Interviewer: The surface we want to cover lies on GlpP, the glycerol-3-phosphate responsive antiterminator, and is formed mostly by loops, with parts of several strands and helices.

The target sequence is MPIEQQVIPAISNHQALKKFIDSSYTYGILMSFQLAQLPDLVKTLKNHHKKVLIHSELIKGLSSDEYGAIYLIQALNVDGIISSKPKVIEICKKRNVIGIFRFFLKDSTALEQSLSIAQKLNPEYIEILPAACVDMIPSIKDQVHAKILMGGLIHDKQQMNKCIKAGAIAVTVSNPELWM

Our starting minibinder, 94 residues long, is SKEEEDDKKINAALDKFRDVFEAADPKNNADLKNVLYALGEAAVLIIEAGSTKYKKTMDRKFKAVADKMKNSESASVKGYFVDVLEFYDFYMSQ

Predicted structure:
Amino acid sequence: MPIEQQVIPAISNHQALKKFIDSSYTYGILMSFQLAQLPDLVKTLKNHHKKVLIHSELIKGLSSDEYGAIYLIQALNVDGIISSKPKVIEICKKRNVIGIFRFFLKDSTALEQSLSIAQKLNPEYIEILPAACVDMIPSIKDQVHAKILMGGLIHDKQQMNKCIKAGAIAVTVSNPELWM
Amino acid sequence: SKEEEDDKKINAALDKFRDVFEAADPKNNADLKNVLYALGEAAVLIIEAGSTKYKKTMDRKFKAVADKMKNSESASVKGYFVDVLEFYDFYMSQ
Repeated sequence: MPIEQQVIPAISNHQALKKFIDSSYTYGILMSFQLAQLPDLVKTLKNHHKKVLIHSELIKGLSSDEYGAIYLIQALNVDGIISSKPKVIEICKKRNVIGIFRFFLKDSTALEQSLSIAQKLNPEYIEILPAACVDMIPSIKDQVHAKILMGGLIHDKQQMNKCIKAGAIAVTVSNPELWM
Repeated sequence: SKEEEDDKKINAALDKFRDVFEAADPKNNADLKNVLYALGEAAVLIIEAGSTKYKKTMDRKFKAVADKMKNSESASVKGYFVDVLEFYDFYMSQ
């Protein structure tokens, strides 16, 4: 099921979890939790009819490679995975779950490297960090087929609106005050 | 020079961080968010400069911020800390 939210809650604590459960948003990202917590967290979210995306590189105790991805998909039945590792996104594509390939942009060299990988990987979604790189979205959009998510260091709704206007389909936001 | 200009911006951001951090009440979530905003600003400037000379300084500042906010139960404070730490660690490991 495609992501049709302009805001994707990024959840790193139980207070944010409660706010996500009580929200109208369907998709949420879990990050910064311990591996031992994930089975109960995923079960709780699914019982509340939420779709669960996992930031595999930010789960304490989880291997961030293809084997960790297989665990998330097969054992926990997660709806998708966010990763900067192409092999993890390849597993998502093979297993028909959402794969979100993360771009970390700091300069033009990093952009060229990330675009080269994305063009070979052909992910359905990419997430670009940080949100301050919003001016790069139109150029990136012209070079990949992926739908663009924007995230990282979002402080206010003005930044969120700029990302959407620049061509991101959604912004990932860790501050629950900005979910409304 | 570009390096000198980058260092001036970075050091100004680190000075601002120090002032905000020292004034921040660890029981005030708005203060903690402002600390995190200042930390994020310094992190962005260091990464844009491509500088590695601030690594030990930033490691100490992340540890100090984590300690200052350890008793906060604010979802916003916790989320911002993960955002800034994630951003900095991934870029510096590239």

How does it sit on that surface?

Designer: Mainly through its fourth helix, which runs from target Asn13 and Ser174, past Arg102, to Phe104 and Lys106. Its second helix reaches target His155 and Glu177. All structures and outcomes here are computed predictions, not measurements. Each variant makes one swap in the template, meaning the best binder so far, and is compared with it.

Interviewer: Suppose I introduce Lys78→Tyr. What happens to binding?

Designer: Predicted binding decreases. Lys78, on the binder's fourth helix, rests against target Asn13. With tyrosine, the binder cannot be placed reliably, so there are no new contacts to interpret. A rigid ring may suit this polar edge poorly. Lysine stays.

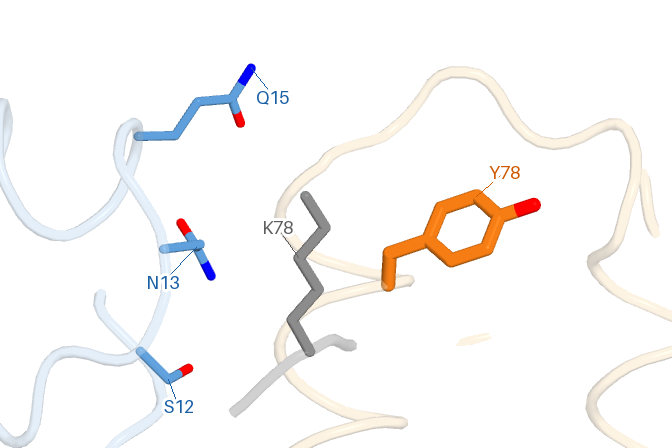
Binder swap Lys78→Tyr, with the old side chain gray, the new one orange, and target Ser12, Asn13 and Gln15 blue. Only one of the repeated predictions is pictured each time, with dashes for its possible hydrogen bonds; the text follows the consensus of the predictions, so the two can differ.

Interviewer: Would Val20→Ala be a gain or a loss?

Designer: A large predicted gain, and this variant becomes the template. Neither side chain at this first-helix position makes steady contact with the target. Elsewhere, binder Val44 meets target Ala132 and binder Ile47 meets target Phe104 and Pro130, while binder Val84 and Phe87 lose packing. The smaller residue may let the helices settle differently.

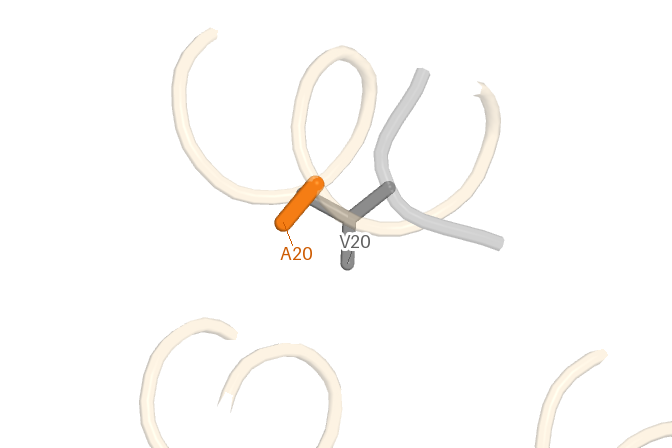
Binder swap Val20→Ala, with no target residue near enough to draw.

Interviewer: Is Lys78→Arg predicted to strengthen or weaken binding?

Designer: Neither; it stays about the same, so the template keeps lysine. Arginine only grazes target Ser12 and Asn13, where lysine lies against Asn13. Another long, positive side chain seems to be an adequate substitute.

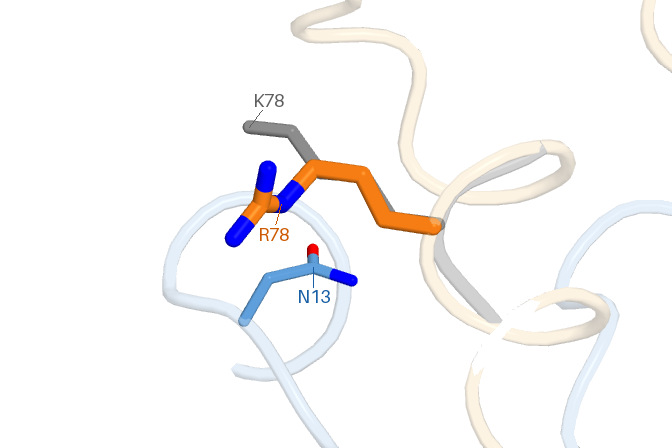
Binder swap Lys78→Arg beside target Asn13.

Interviewer: What happens with Phe90→Ile?

Designer: Predicted binding falls sharply. Phe90, on the binder's fourth helix, lies against target Phe104 and Lys106. Isoleucine keeps Phe104 but trades Lys106 for target Arg102. Binder Val44 and Ile47 also lose packing, despite gains along the fourth helix. The broad ring probably helps seat this end of the interface, and it stays.

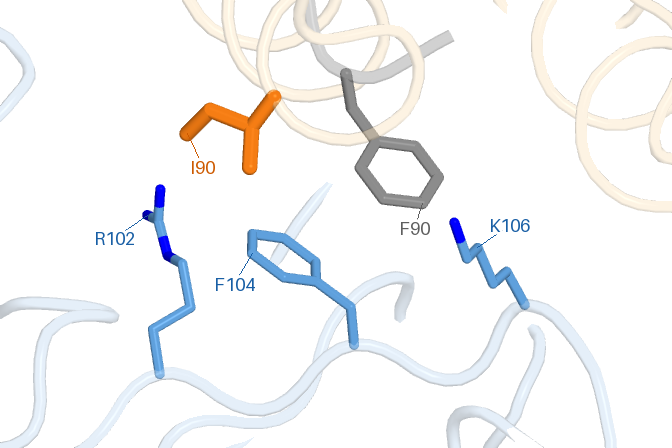
Binder swap Phe90→Ile with target Arg102, Phe104 and Lys106.

Interviewer: Would Lys78→Ser be a gain or a loss?

Designer: A large predicted loss, so lysine remains. Its packing against target Asn13 gives way to glancing contact with Ser12 and Asn13. Arginine makes similarly faint contacts without penalty, so these alone don't explain the result. Length or positive charge may be what matters.

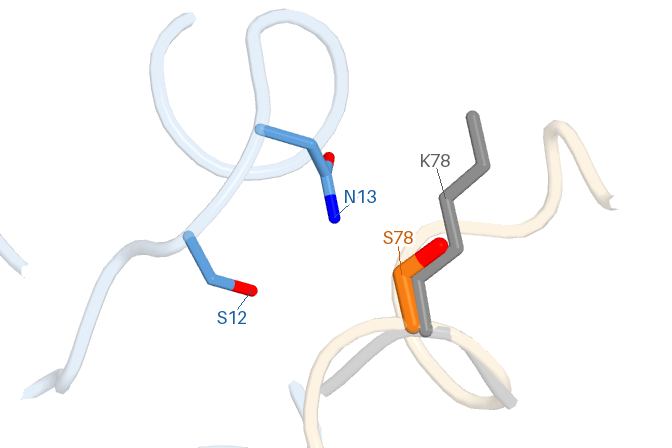
Binder swap Lys78→Ser near target Ser12 and Asn13.

Interviewer: Should Ser76→Arg strengthen or weaken binding?

Designer: It is predicted to weaken it greatly. In the template, Ser76 sits early in the fourth helix and hydrogen bonds to target Glu177. Arginine could in principle pair with that acid, but the variant has no dependable bound arrangement. I suspect it is too large for the space. Serine is kept.

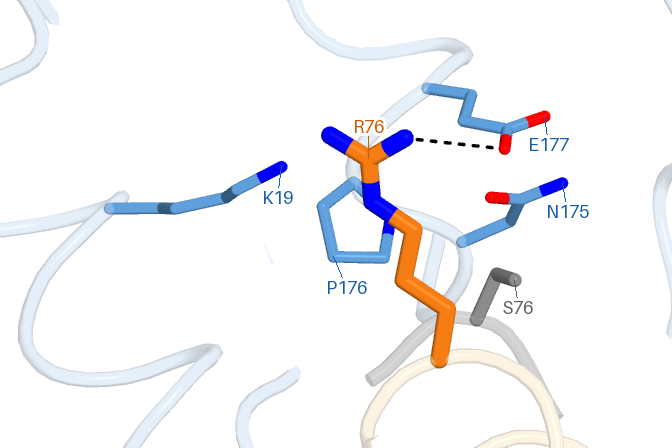
Binder swap Ser76→Arg with target Lys19, Asn175, Pro176 and Glu177.

Interviewer: If I introduce Leu85→Glu, what happens?

Designer: Predicted binding increases, and the swap joins the template. Although the position is on the fourth helix, neither residue steadily touches the target, and binder Ile47 loses its contact with target Phe104. The contacts don't explain the gain. Glutamate may simply suit the local surroundings within the binder better.

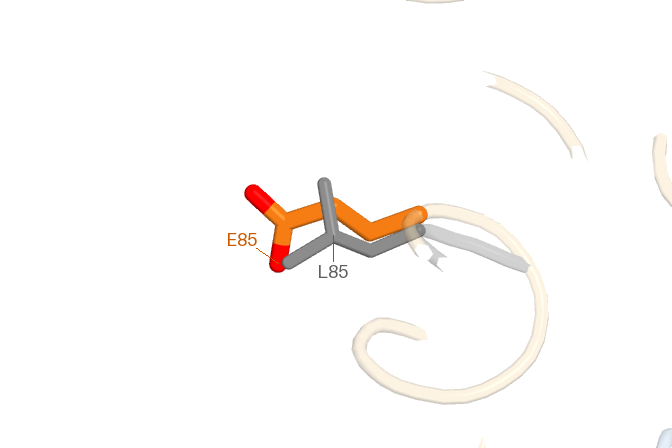
Binder swap Leu85→Glu, too far from the target for any of its residues to appear.

Interviewer: Is Ser74→Pro a gain or a loss?

Designer: A predicted loss, so it is dropped. Binder Ser74, in the loop before the fourth helix, brushes target Gln15. Proline makes no steady contact, and neighboring binder Ala75 comes away from target Pro176. Proline's constrained backbone may shift the start of the helix.

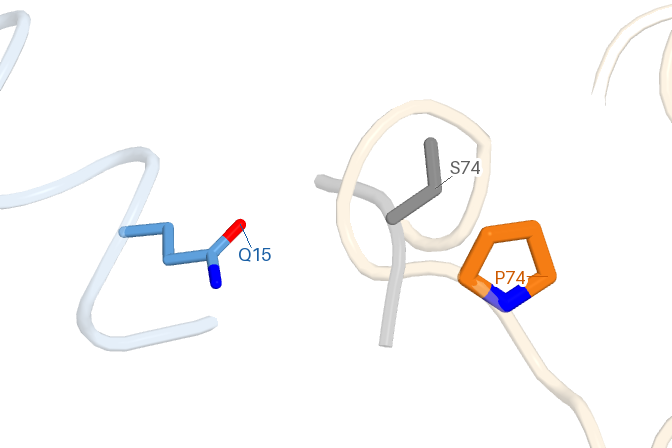
Binder swap Ser74→Pro near target Gln15.

Interviewer: Is the Tyr37→Leu variant expected to bind more strongly or more weakly?

Designer: Neither; predicted binding is about level. Tyrosine, on the second helix, leans on target His155, and leucine reaches both His155 and Leu153. Binder Tyr80 leaves target His155 and gains a hydrogen bond to the backbone of target Ile154. The changes may offset each other. The template keeps tyrosine.

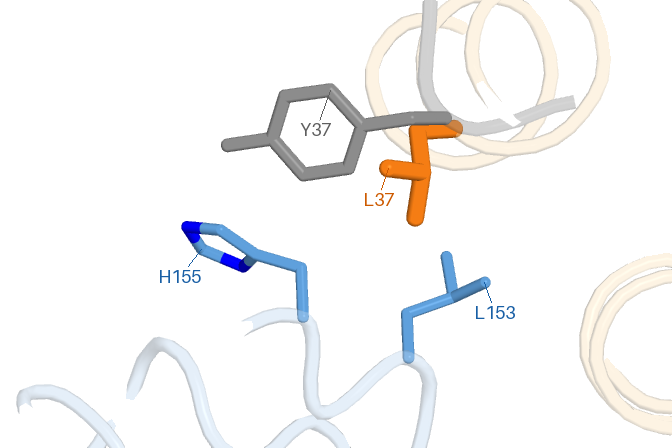
Binder swap Tyr37→Leu beside target Leu153 and His155.

Interviewer: What does Ile47→Ala do to binding?

Designer: It greatly reduces predicted binding. Ile47, on the binder's second helix, presses against target Lys106, which alanine hardly reaches. Lysine has a long hydrocarbon stem beneath its charge, and covering that stem plausibly takes a sizable nonpolar side chain. Isoleucine stays.

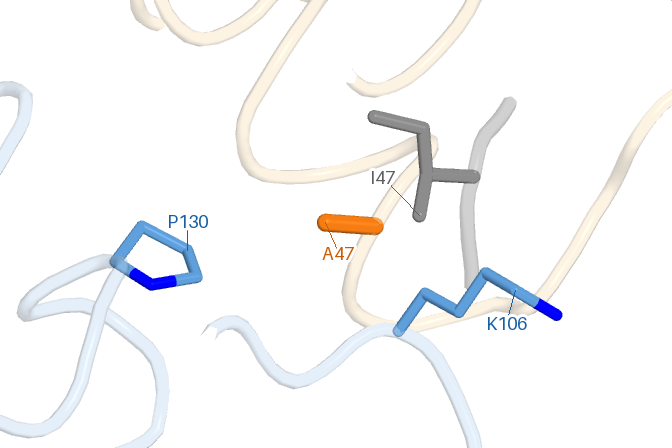
Binder swap Ile47→Ala with target Lys106 and Pro130.

Interviewer: Would Ala75→Asp be a gain or a loss?

Designer: Neither one, by prediction. Ala75 starts the binder's fourth helix, making backbone hydrogen bonds with target Asn13 and Gln15 and nestling against Gln15 and Pro176. Aspartate keeps the packing and forms a salt bridge with target Lys19, but loses those hydrogen bonds. It looks like an even trade, and alanine remains.

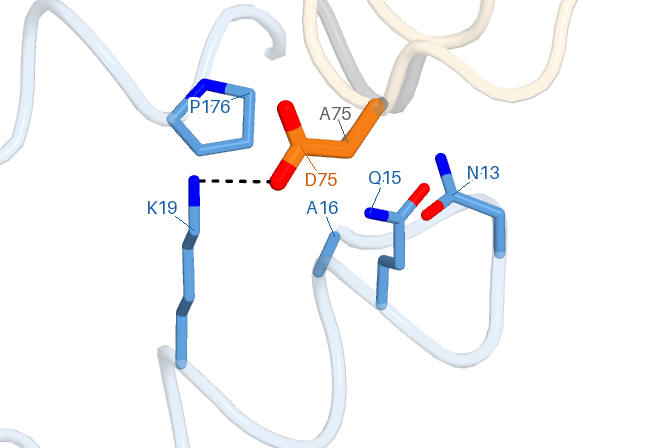
Binder swap Ala75→Asp among target Asn13, Gln15, Lys19 and Pro176.

Interviewer: Is Gly79→Glu predicted to strengthen or weaken binding?

Designer: To weaken it severely. Binder Gly79 makes a backbone hydrogen bond with target Ser174, while the glutamate variant yields no trustworthy complex. Having no side chain probably lets the fourth helix approach the target closely here. Glycine is retained.

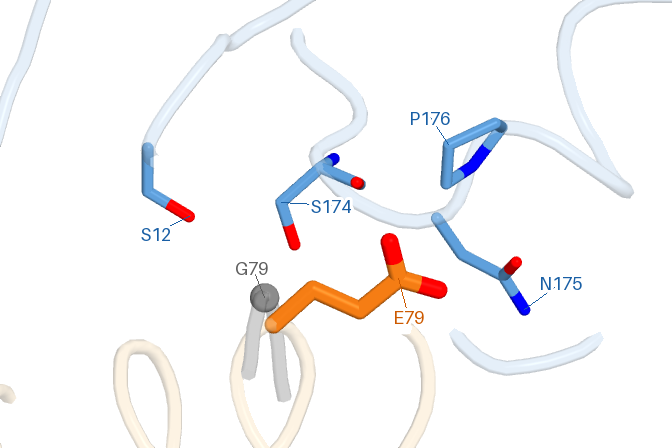
Binder swap Gly79→Glu among target Ser12, Ser174, Asn175 and Pro176.

Interviewer: Suppose I make Tyr37→Asn. What happens?

Designer: Predicted binding decreases, leaving the template unchanged. Both residues touch target His155, so the contact partner doesn't explain the difference. Since leucine is tolerated, I infer that this position needs nonpolar surface, aromatic or not, and asparagine offers too little.

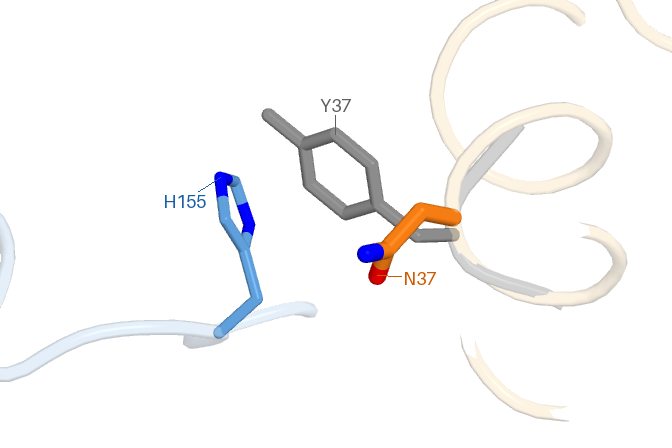
Binder swap Tyr37→Asn beside target His155.

Interviewer: Would Glu48→Gln be a gain or a loss?

Designer: A predicted gain, and it enters the template. Glutamate at this second-helix position only skims target Lys106, despite their opposite charges. Glutamine lies against that lysine and hydrogen bonds to the backbone of target Leu105. Its amide can donate a hydrogen bond, which a carboxylate cannot, and that may be the advantage. Binder Val82 also picks up target Ser12.

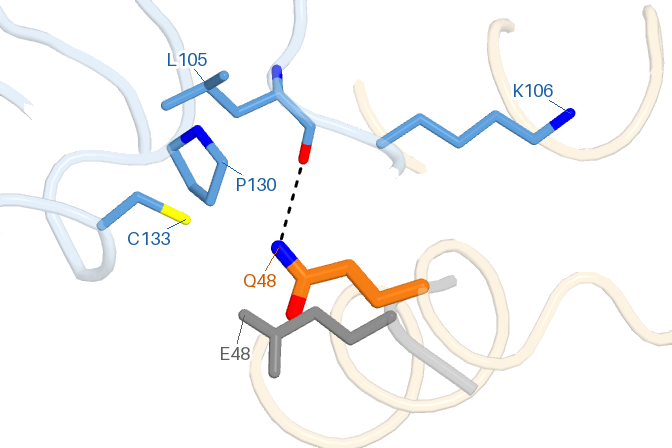
Binder swap Glu48→Gln with target Leu105, Lys106, Pro130 and Cys133.

Interviewer: Should Glu86→Met strengthen or weaken binding?

Designer: Neither; predicted binding hardly moves. Glu86, on the binder's fourth helix, forms a salt bridge with target Arg102, hydrogen bonds to His55 and touches Leu58. Methionine gives up the polar bonds and sits against target Leu58 and Leu129. Nonpolar packing seems to compensate in this mixed pocket. Glutamate stays.

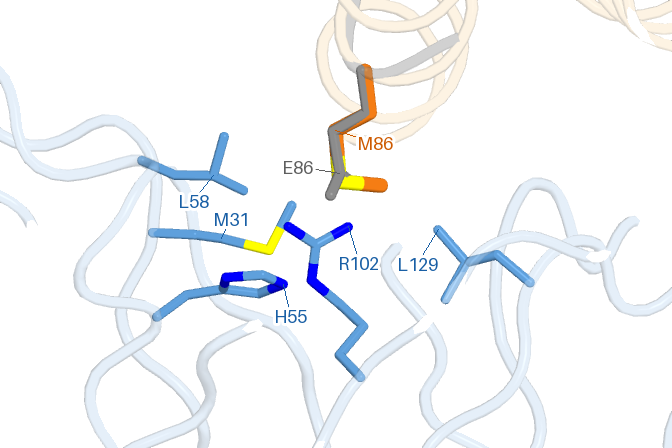
Binder swap Glu86→Met among target Met31, His55, Leu58, Arg102 and Leu129.

Interviewer: What happens if I introduce Ala75→Phe?

Designer: Predicted binding drops steeply, so alanine is kept. The ring touches target Gln15, Lys19 and Pro176, but the backbone hydrogen bond with target Asn13 disappears. Binder Lys78 also loses that asparagine, and binder Gln48 loses its hold on target Leu105 and Lys106. Unlike aspartate, phenylalanine brings no compensating salt bridge, and its bulk may displace the binder.

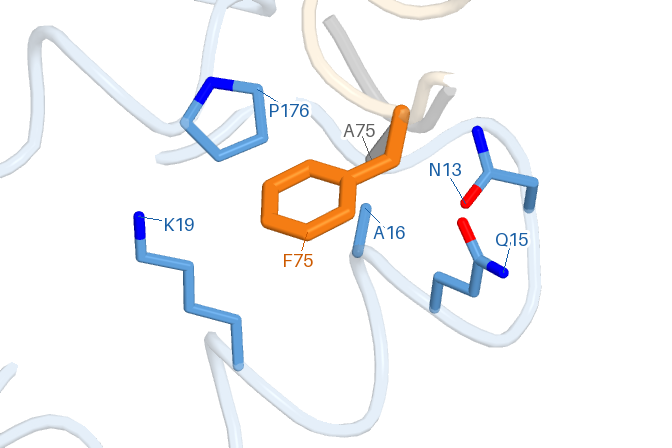
Binder swap Ala75→Phe among target Asn13, Gln15, Lys19 and Pro176.

Interviewer: Is Ser76→His a gain or a loss?

Designer: A predicted loss, and serine stays. Histidine preserves the hydrogen bond to target Glu177 and adds packing against Asn175 and Glu177, so the contacts give no obvious cause. Taken with the arginine variant, it suggests that larger side chains fit poorly here.

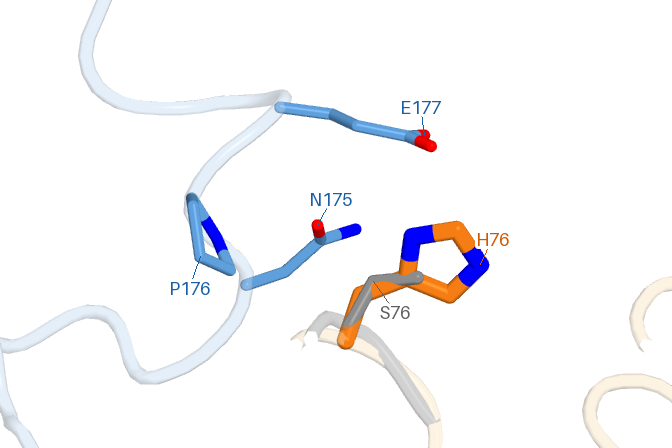
Binder swap Ser76→His with target Asn175, Pro176 and Glu177.

Interviewer: Is Glu41→Asn predicted to strengthen or weaken binding?

Designer: Neither; it stays about the same, and the swap is not adopted. Both side chains just graze target Leu153 from the second helix, so there is probably little interaction to lose.

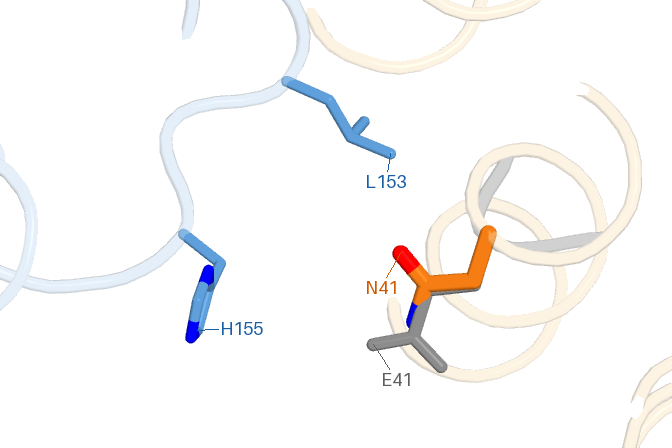
Binder swap Glu41→Asn near target Leu153 and His155.

Interviewer: Which design comes out best overall?

Designer: The one carrying Val20→Ala + Glu48→Gln + Leu85→Glu. It is predicted to bind far better than the start, with a confidently modelled interface.

Its sequence is SKEEEDDKKINAALDKFRDAFEAADPKNNADLKNVLYALGEAAVLIIQAGSTKYKKTMDRKFKAVADKMKNSESASVKGYFVDVEEFYDFYMSQ

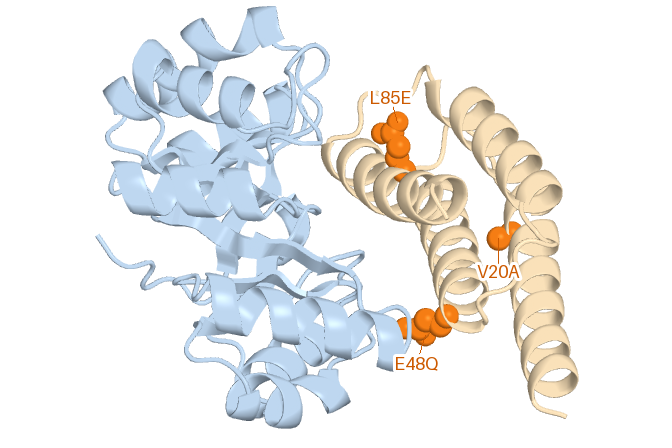
The whole final complex, with the target pale blue, the binder pale orange, and the side chains from Val20→Ala + Glu48→Gln + Leu85→Glu as orange spheres.

Interviewer: So what does this target want from a binder?

Designer: The predictions favor a fourth helix that begins with small residues, Ala75, Ser76 and Gly79, hydrogen bonding to target Asn13, Glu177 and Ser174 respectively. Binder position 75 also tolerates aspartate, and 78 prefers a long, positive side chain.

Further along, binder Tyr80 and Asp83 hydrogen bond to target loops, while binder Val82 and Phe87 supply nonpolar packing, though no variant tests those four. Position 86 accepts glutamate or methionine, and 90 favors an aromatic ring against target Phe104 and Lys106.

On the second helix, the predictions favor tyrosine or leucine at 37, nonpolar bulk at 47, and an amide at 48 that reaches the target backbone. Away from the interface, they prefer alanine at 20 and glutamate at 85. They argue against bulky residues at 75, 76 or 79, proline at 74, tyrosine or serine at 78, asparagine at 37, and trimming the side chains at 47 or 90.